The binder covered a stretch of β-strands, with an adjoining loop and a short helix, on a bacterial zinc ribbon-containing protein. This surface mixed aromatic side chains with a pair of neighbouring arginines.

Target sequence: MKIKEKTHQYRRNFKAVFVCEHCGYELEDWGYDDANYHENVIPNMKCPKCGKSSGKVTSRPDVPAGVVL

Starting design, a 78-residue minibinder: GGPPPPGLTVREFILWYIDAEKSEARALGGELADRFIARLDRIKAKVKTMSEEEAKAFLEQVNEFITREMDAIEAAAS

Backbone model:
Amino acid sequence: MKIKEKTHQYRRNFKAVFVCEHCGYELEDWGYDDANYHENVIPNMKCPKCGKSSGKVTSRPDVPAGVVL
Amino acid sequence: GGPPPPGLTVREFILWYIDAEKSEARALGGELADRFIARLDRIKAKVKTMSEEEAKAFLEQVNEFITREMDAIEAAAS
């Protein structure tokens, strides 16, 4: 699952629409604005419809250091 | 601190949010924090008697109160 849209912010807490990257299922739930939640909790969040998570995305390109694609 | 449990109703979220902000206020300390905690205890008692519809109508008001008071407490602690 990933955040499609934050709908409301309550200090460090928020309400958001989460979407499954695999099947497109959407749900609205609470979230938290810290690094651990965004980096570790959301990537492992399983879709209640298909059971898949986002997982770790490999984003290291084969380009030389200092080149950003 | 930490994320709220998944799947909370609005009423349950308000109760959780109050407890989380009381904990933050208690850690910062001071007279403003003590007064805020006492008021939150009274608000929590009221929220426990609310329907989900009443809680939805109350969420914006309680968030404005918490935001204002925590900003003041944090400013006094810096």
């Amino acid at each position: 699952m990933k955040i499609k849209e934050k709908t409301h912010q309550y200090r460090r807490n928020f309400k958001a629409v989460f979407v499954c990257e695999h099947c497109g299922y959407e749900l609205e739930d609470w979230g938290y604005d810290d690094a651990n939640y965004h980096e570790n909790v959301i990537p492992n969040m399983k879709c209640p419809k298909c059971g898949k998570s986002s997982g770790k995305v490999t984003s290291r390109p084969d380009v030389p250091a200092g080149v950003v694609l | 601190g930490g994320p709220p449990p998944p799947g909370l109703t609005v009423r349950e979220f308000i109760l959780w949010y109050i407890d989380a902000e009381k904990s933050e206020a208690r850690a910062l300390g001071g007279e403003l924090a003590d007064r805020f905690i006492a008021r939150l205890d009274r608000i929590k008692a009221k929220v426990k008697t609310m329907s989900e519809e009443e809680a939805k109508a109350f969420l914006e008001q309680v968030n404005e109160f918490i935001t204002r008071e925590m900003d003041a407490i944090e400013a006094a602690a810096s």

The binder's N-terminal loop lay along the target's Asp29, Trp30, Tyr32 and Tyr37, while its first and third helices met the target's Tyr10, Arg11, Arg12 and Asn13. Nothing was measured in a lab; structures and outcomes alike came from a prediction model. Each round was built on the best design so far, called the reference, and compared with it.

With N63H applied in round 1, predicted binding to the target was reduced. The binder's Asn63, in helix 3, had rested against the target's Tyr10, and with histidine there the complex could not be placed with confidence. An imidazole ring is bulkier than an amide and may have fitted poorly beside the tyrosine. The starting design remained the reference.

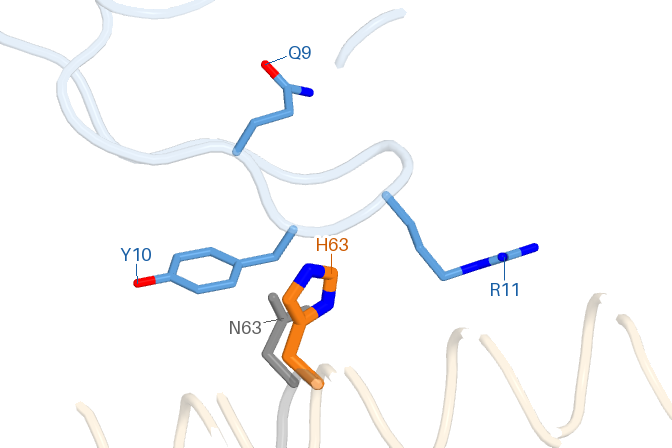
N63H near the target's Gln9, Tyr10 and Arg11, with the old side chain in gray, the new one in orange and target residues in blue. These views use one predicted model apiece and draw its polar contacts as dashes; the text counts only contacts that most of the models share.

In round 2, the T67N variant was built from the reference and came out as the weaker predicted binder. Thr67, in the binder's helix 3, had only grazed the target's Arg11, yet the variant had no reliable binding geometry. So faint a contact did not explain the loss, and Thr67 was kept.

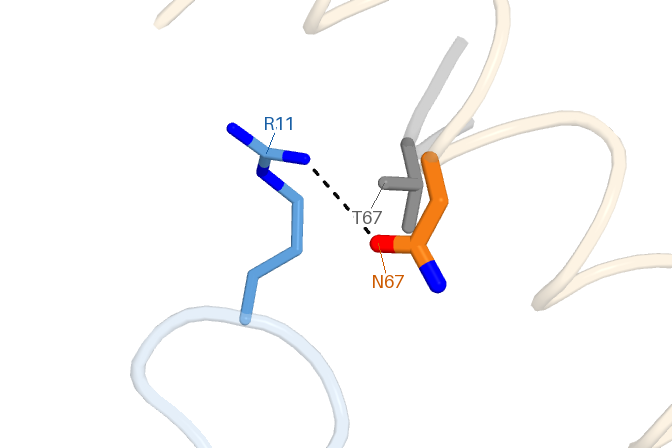
T67N beside the target's Arg11.

Grafting I66Y onto the reference in round 3 loosened its modelled grip. The binder's Ile66, also in helix 3, had likewise been at the fringe of the target's Arg11. Tyrosine can stack on arginine, but no dependable pose emerged, perhaps because the ring needed more room than this position offered. Isoleucine stayed.

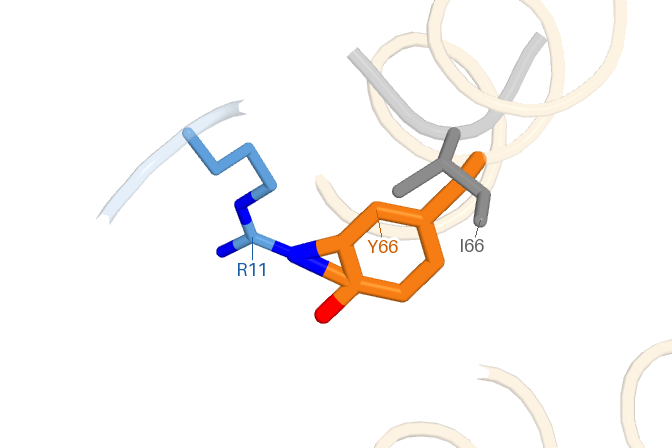
I66Y beside the target's Arg11.

With P3W applied in round 4, predicted binding was enhanced. Pro3, in the binder's N-terminal loop, had packed against the target's Tyr32 and Tyr37. Tryptophan kept both and also reached the target's Val41, while the binder's Pro4 picked up the target's Asn13 and Tyr32. The broad indole ring probably covered this hydrophobic patch more fully than the small proline could. This variant became the reference.

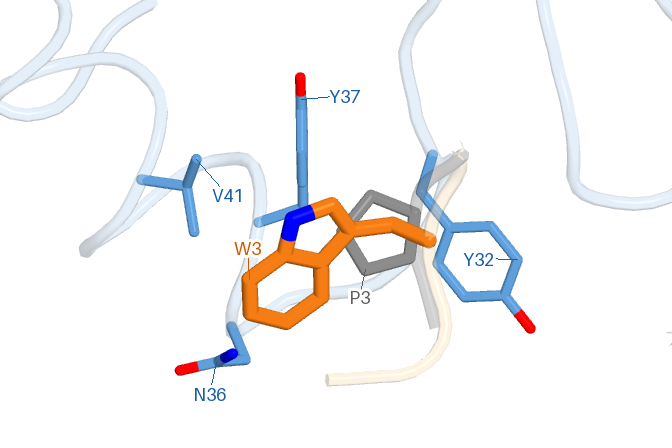
P3W among the target's Tyr32, Asn36, Tyr37 and Val41.

The L8I+V10M variant of round 5 was predicted to be a weaker binder than the reference. The binder's Leu8, in the loop, had made a backbone hydrogen bond to the target's Trp30, and its Val10, in helix 1, had leaned on the same residue. Neither new residue held a steady contact, and the pose shifted. The binder's Pro4 lost the target's Asn13, Trp30 and Tyr32, while its Phe13 and Trp16 met the target's Tyr32 and its Gly1 formed a backbone hydrogen bond to the target's Tyr37. These gains apparently did not make up for the losses around Trp30. The two replacements could not be judged separately, and both were dropped.

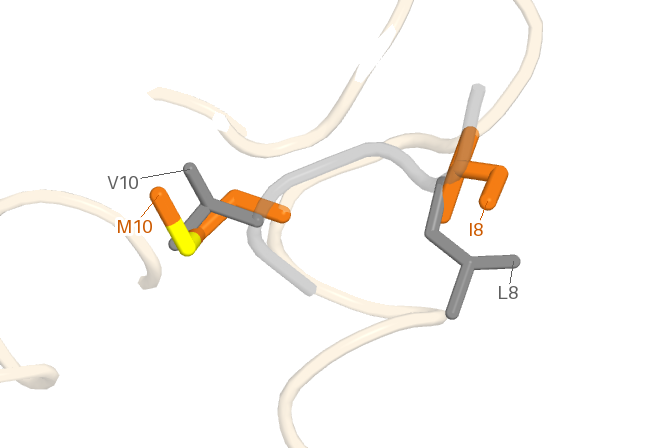
L8I+V10M, with the old binder laid onto the new pose and no target residue close enough to be drawn.

Grafting W3M onto the reference in round 6 greatly loosened its computed grip. The binder's Trp3 had spanned the target's Tyr32, Tyr37 and Val41, whereas methionine left the binding mode uncertain. Although hydrophobic, methionine is narrow and flexible, and probably could not stand in for a flat, rigid ring. Trp3 was retained.

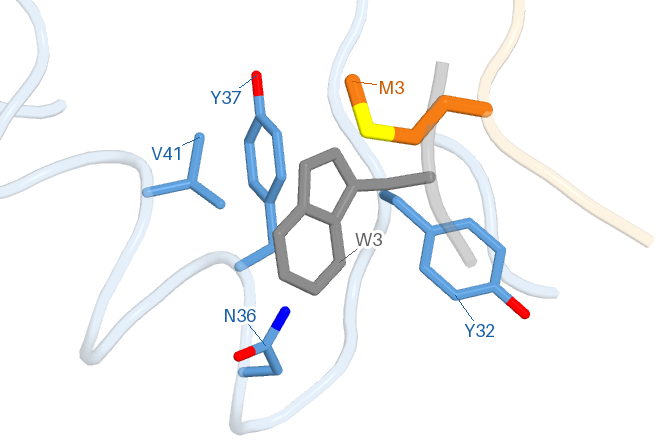
W3M near the target's Tyr32, Tyr37 and Val41.

With M70I applied in round 7, predicted binding was roughly maintained. Isoleucine packed against the target's Arg11 from the binder's helix 3, as methionine had, suggesting that either nonpolar side chain could serve. The binder's Pro4 lost touch with the target's Asn13, and its Glu74 lost a salt bridge to Arg11, at no evident net cost. The reference did not change.

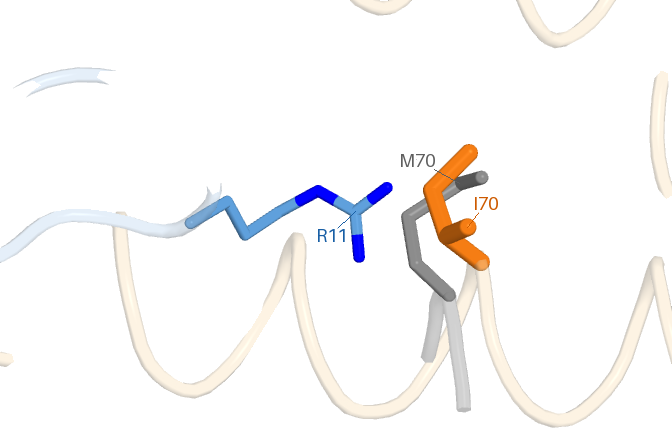
M70I beside the target's Arg11.

In round 8, the E21D+L59A variant was by far the weaker predicted binder. The binder's Glu21, in helix 1, had both packed against the target's Arg11 and formed a salt bridge with it, and its Leu59, in helix 3, had touched the target's Tyr10. The variant could not be confidently placed. Aspartate keeps the charge with less reach, and alanine gives up most of leucine's nonpolar surface, so either shortening could have been responsible. Neither was kept.

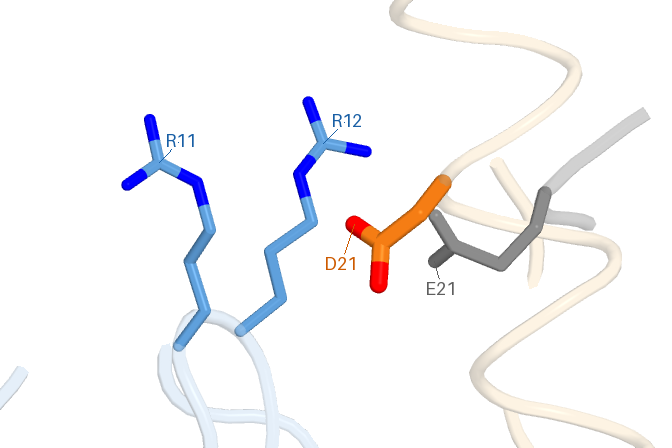
E21D near the target's Arg11 and Arg12.

Grafting E74R onto the reference in round 9 sharply loosened its predicted grip. Glu74, in the binder's helix 3, had paired with the target's Arg11, and the charge reversal left no trustworthy pose. Since that salt bridge had vanished harmlessly in round 7, repulsion between the two arginines was a likelier cause than the missing bridge. The replacement was discarded.

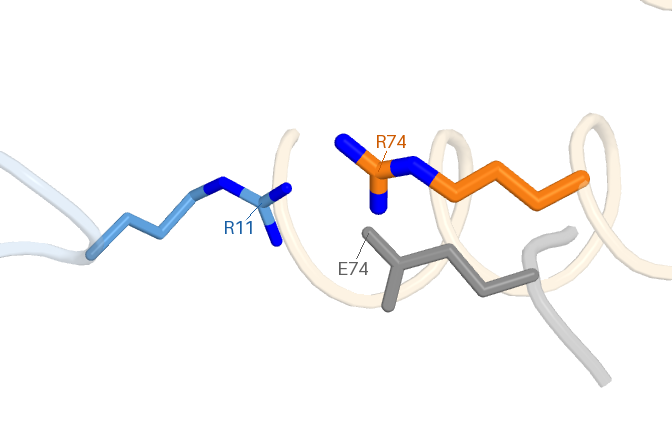
E74R beside the target's Arg11.

With L8V applied in round 10, modelled binding was greatly reduced. The binder's Leu8 had bonded to the target's Trp30 through its backbone, which valine could in principle also do, yet no convincing complex formed. Valine, like the isoleucine of round 5, branches right next to the backbone and may have disturbed the loop shape that presented this bond. Leu8 stayed.

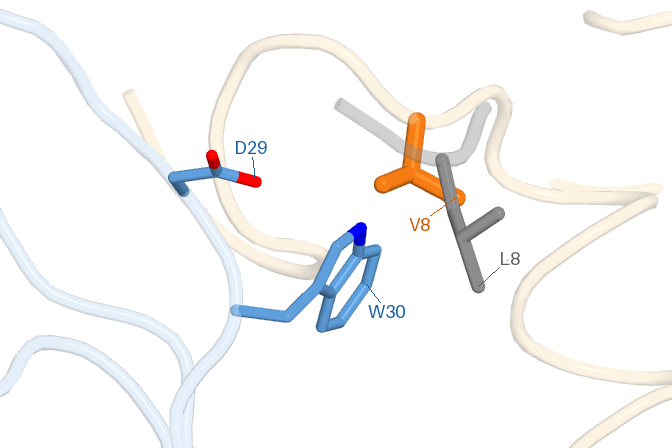
L8V near the target's Asp29 and Trp30, with the variant laid onto the earlier design's pose.

The L59M variant, built in round 11, was predicted to bind much more weakly than the reference. The binder's Leu59 had sat against the target's Tyr10, and with methionine the pose became unreliable. The contacts did not explain so large a response to so mild a change, though leucine's branched shape may have mattered. The reference stood.

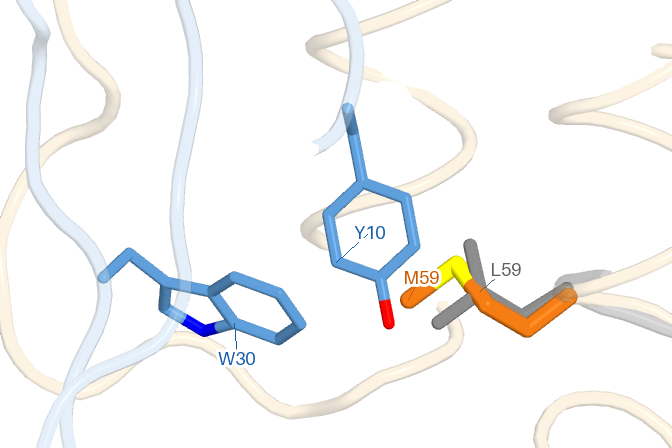
L59M near the target's Tyr10 and Trp30, with the variant laid onto the earlier design's pose.

Grafting G7Y+V10Y onto the reference in round 12 severely loosened its computed grip. The binder's loop residue Gly7 had made a backbone hydrogen bond to the target's Asp29, and its Val10 had touched the target's Trp30. No confident arrangement was found with the two tyrosines. Glycine allows backbone angles that other residues resist, and either ring might have crowded the target's strand. The pair was dropped with the cause unresolved.

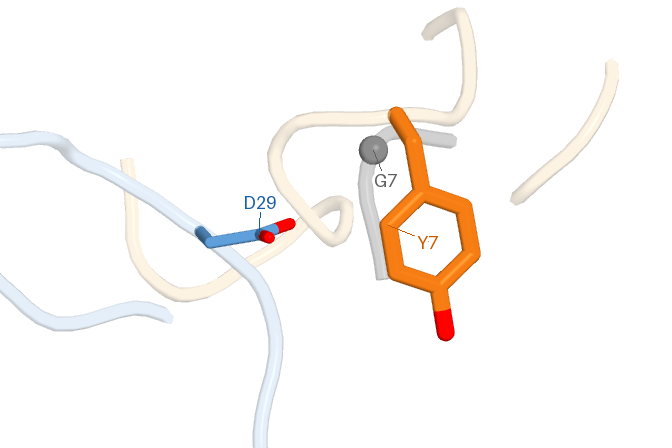
G7Y near the target's Asp29, with the variant laid onto the earlier design's pose.

With M70D applied in round 13, predicted binding was much reduced. The binder's Met70 had lain against the target's Arg11, and aspartate gave no dependable pose despite its complementary charge. Together with the tolerated isoleucine, this suggested that the position supplied nonpolar packing for the arginine, which a short acid could not provide. Met70 remained.

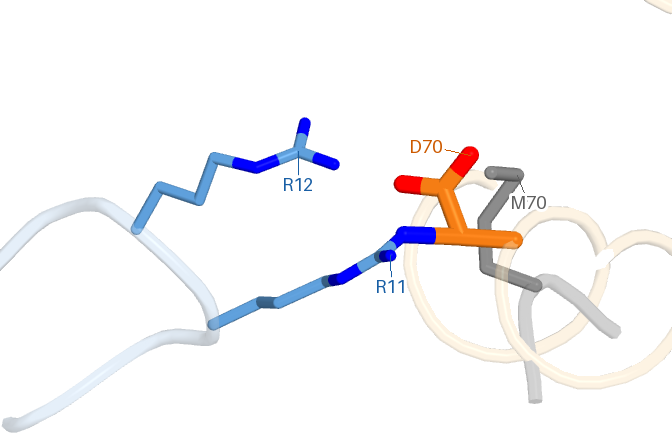
M70D near the target's Arg11 and Arg12.

In round 14, the Y17W variant was built from the reference and was by far the stronger predicted binder. Tryptophan, in the binder's helix 1, touched the target's Tyr10 and Arg11 just as tyrosine had, while the binder's Glu24 lost its salt bridge to Arg11. The contacts alone therefore did not account for the gain, although the larger ring may have filled the space against the same partners more snugly. This variant became the reference.

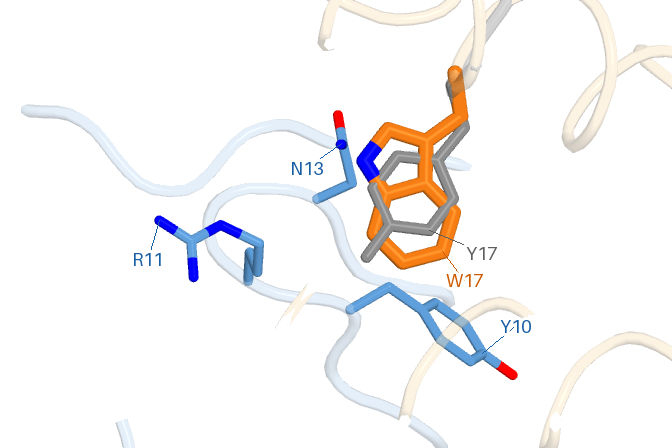
Y17W among the target's Tyr10, Arg11 and Asn13.

Grafting F13Q+M70L onto the reference in round 15 greatly loosened its modelled grip. The binder's Phe13, in helix 1, had packed against the target's Tyr10, Asn13 and Trp30, and its Met70 against the target's Arg11. The variant's placement was uncertain. Trading a central aromatic ring for a polar amide seemed the likelier cause, given that position 70 had accepted isoleucine, but neither replacement was tried alone. Both were set aside.

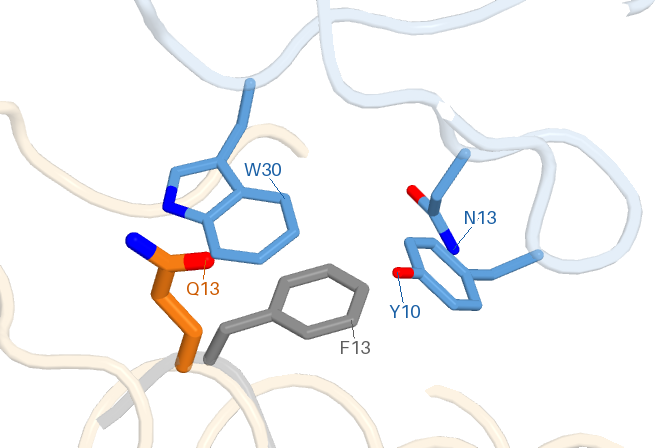
F13Q near the target's Tyr10, Asn13 and Trp30, with the variant laid onto the earlier design's pose.

With W3L applied in round 16, predicted binding was greatly reduced. Leucine still touched the target's Tyr32 and Tyr37 and added its Gly31, but did not reach its Val41 as tryptophan had. The binder's Pro4 came away from the target's Gly31 and Tyr32, while its Gly2 gained a backbone hydrogen bond to the target's Asn13. As with methionine, hydrophobicity without the large ring appeared insufficient. Trp3 was kept.

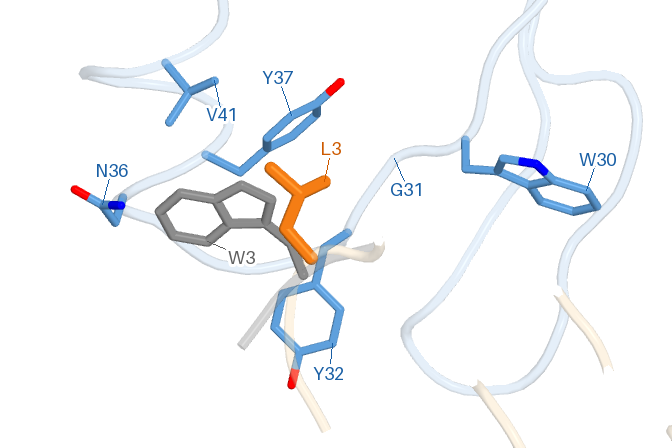
W3L near the target's Gly31, Tyr32, Tyr37 and Val41.

The P4F variant of round 17 was a much weaker predicted binder than the reference. Pro4, in the binder's loop, had nestled against the target's Trp30, Gly31 and Tyr32, and phenylalanine yielded no credible pose. Proline is compact and stiffens the backbone, so the replacement may have both crowded the strand and relaxed the loop. It was not carried forward.

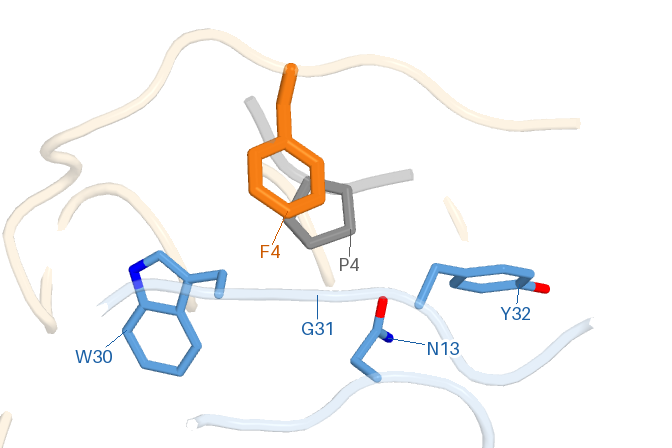
P4F near the target's Trp30, Gly31 and Tyr32, with the variant laid onto the earlier design's pose.

Grafting D71N+E74L onto the reference in round 18 improved its predicted grip. Both acids, in the binder's helix 3, had formed salt bridges with the target's Arg11. Asn71 instead hydrogen-bonded to the backbone of the target's Gly66, and both Asn71 and Leu74 packed against the target's Val68. Elsewhere, the binder's Glu21 packed on Arg11, its Glu24 regained a salt bridge to it, and its Asn63 bonded to the backbone of the target's Gln9. Neutral side chains seemed to suit the target's C-terminal loop while helix 1 supplied the charge pairing, though neither replacement could be credited alone. Both were kept.

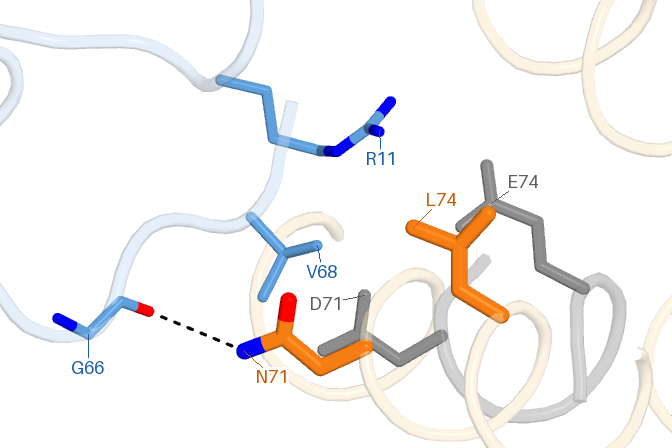
D71N+E74L near the target's Arg11, Gly66 and Val68.

The best design overall thus carried P3W+Y17W+D71N+E74L. It had a confidently modelled interface and was predicted to bind far better than the starting design.

Final design: GGWPPPGLTVREFILWWIDAEKSEARALGGELADRFIARLDRIKAKVKTMSEEEAKAFLEQVNEFITREMNAILAAAS

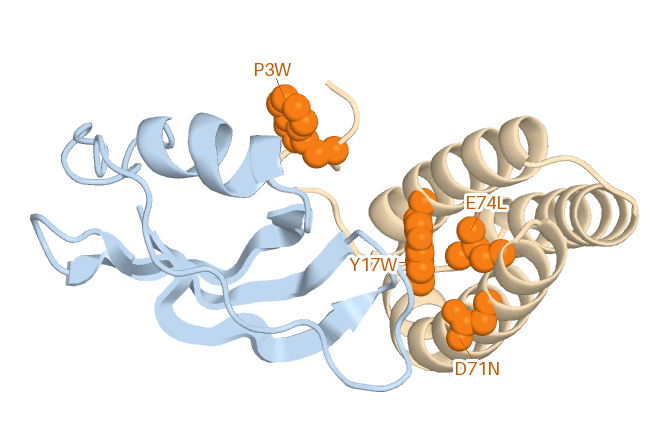
The whole final complex, with the target in pale blue, the binder in pale orange and the side chains that differ from the start as orange spheres.

Taken together, the predictions favored large aromatic side chains at two binder positions: Trp3 across the target's Tyr32, Tyr37 and Val41, and Trp17 against the target's Tyr10. The binder's Phe13, Leu59 and Asn63 completed the packing around that tyrosine. Along the target's strand from Asp29 to Tyr32, the preferred binder kept a compact Pro4 and Val10, with backbone hydrogen bonds from Gly7 and Leu8.

Around the target's Arg11 and Arg12, the predictions favored the binder's long acidic Glu21 and Glu24, with nonpolar support from Ile66 and from methionine or isoleucine at position 70. The binder's neutral Asn71 and Leu74, as a pair, suited the target's Gly66 and Val68. The choices to avoid in the binder, by these predictions, were methionine or leucine at position 3, bulkier rings at 4, 63 or 66, β-branching at 8, methionine at 59, asparagine at 67, aspartate at 70 and a positive charge at 74.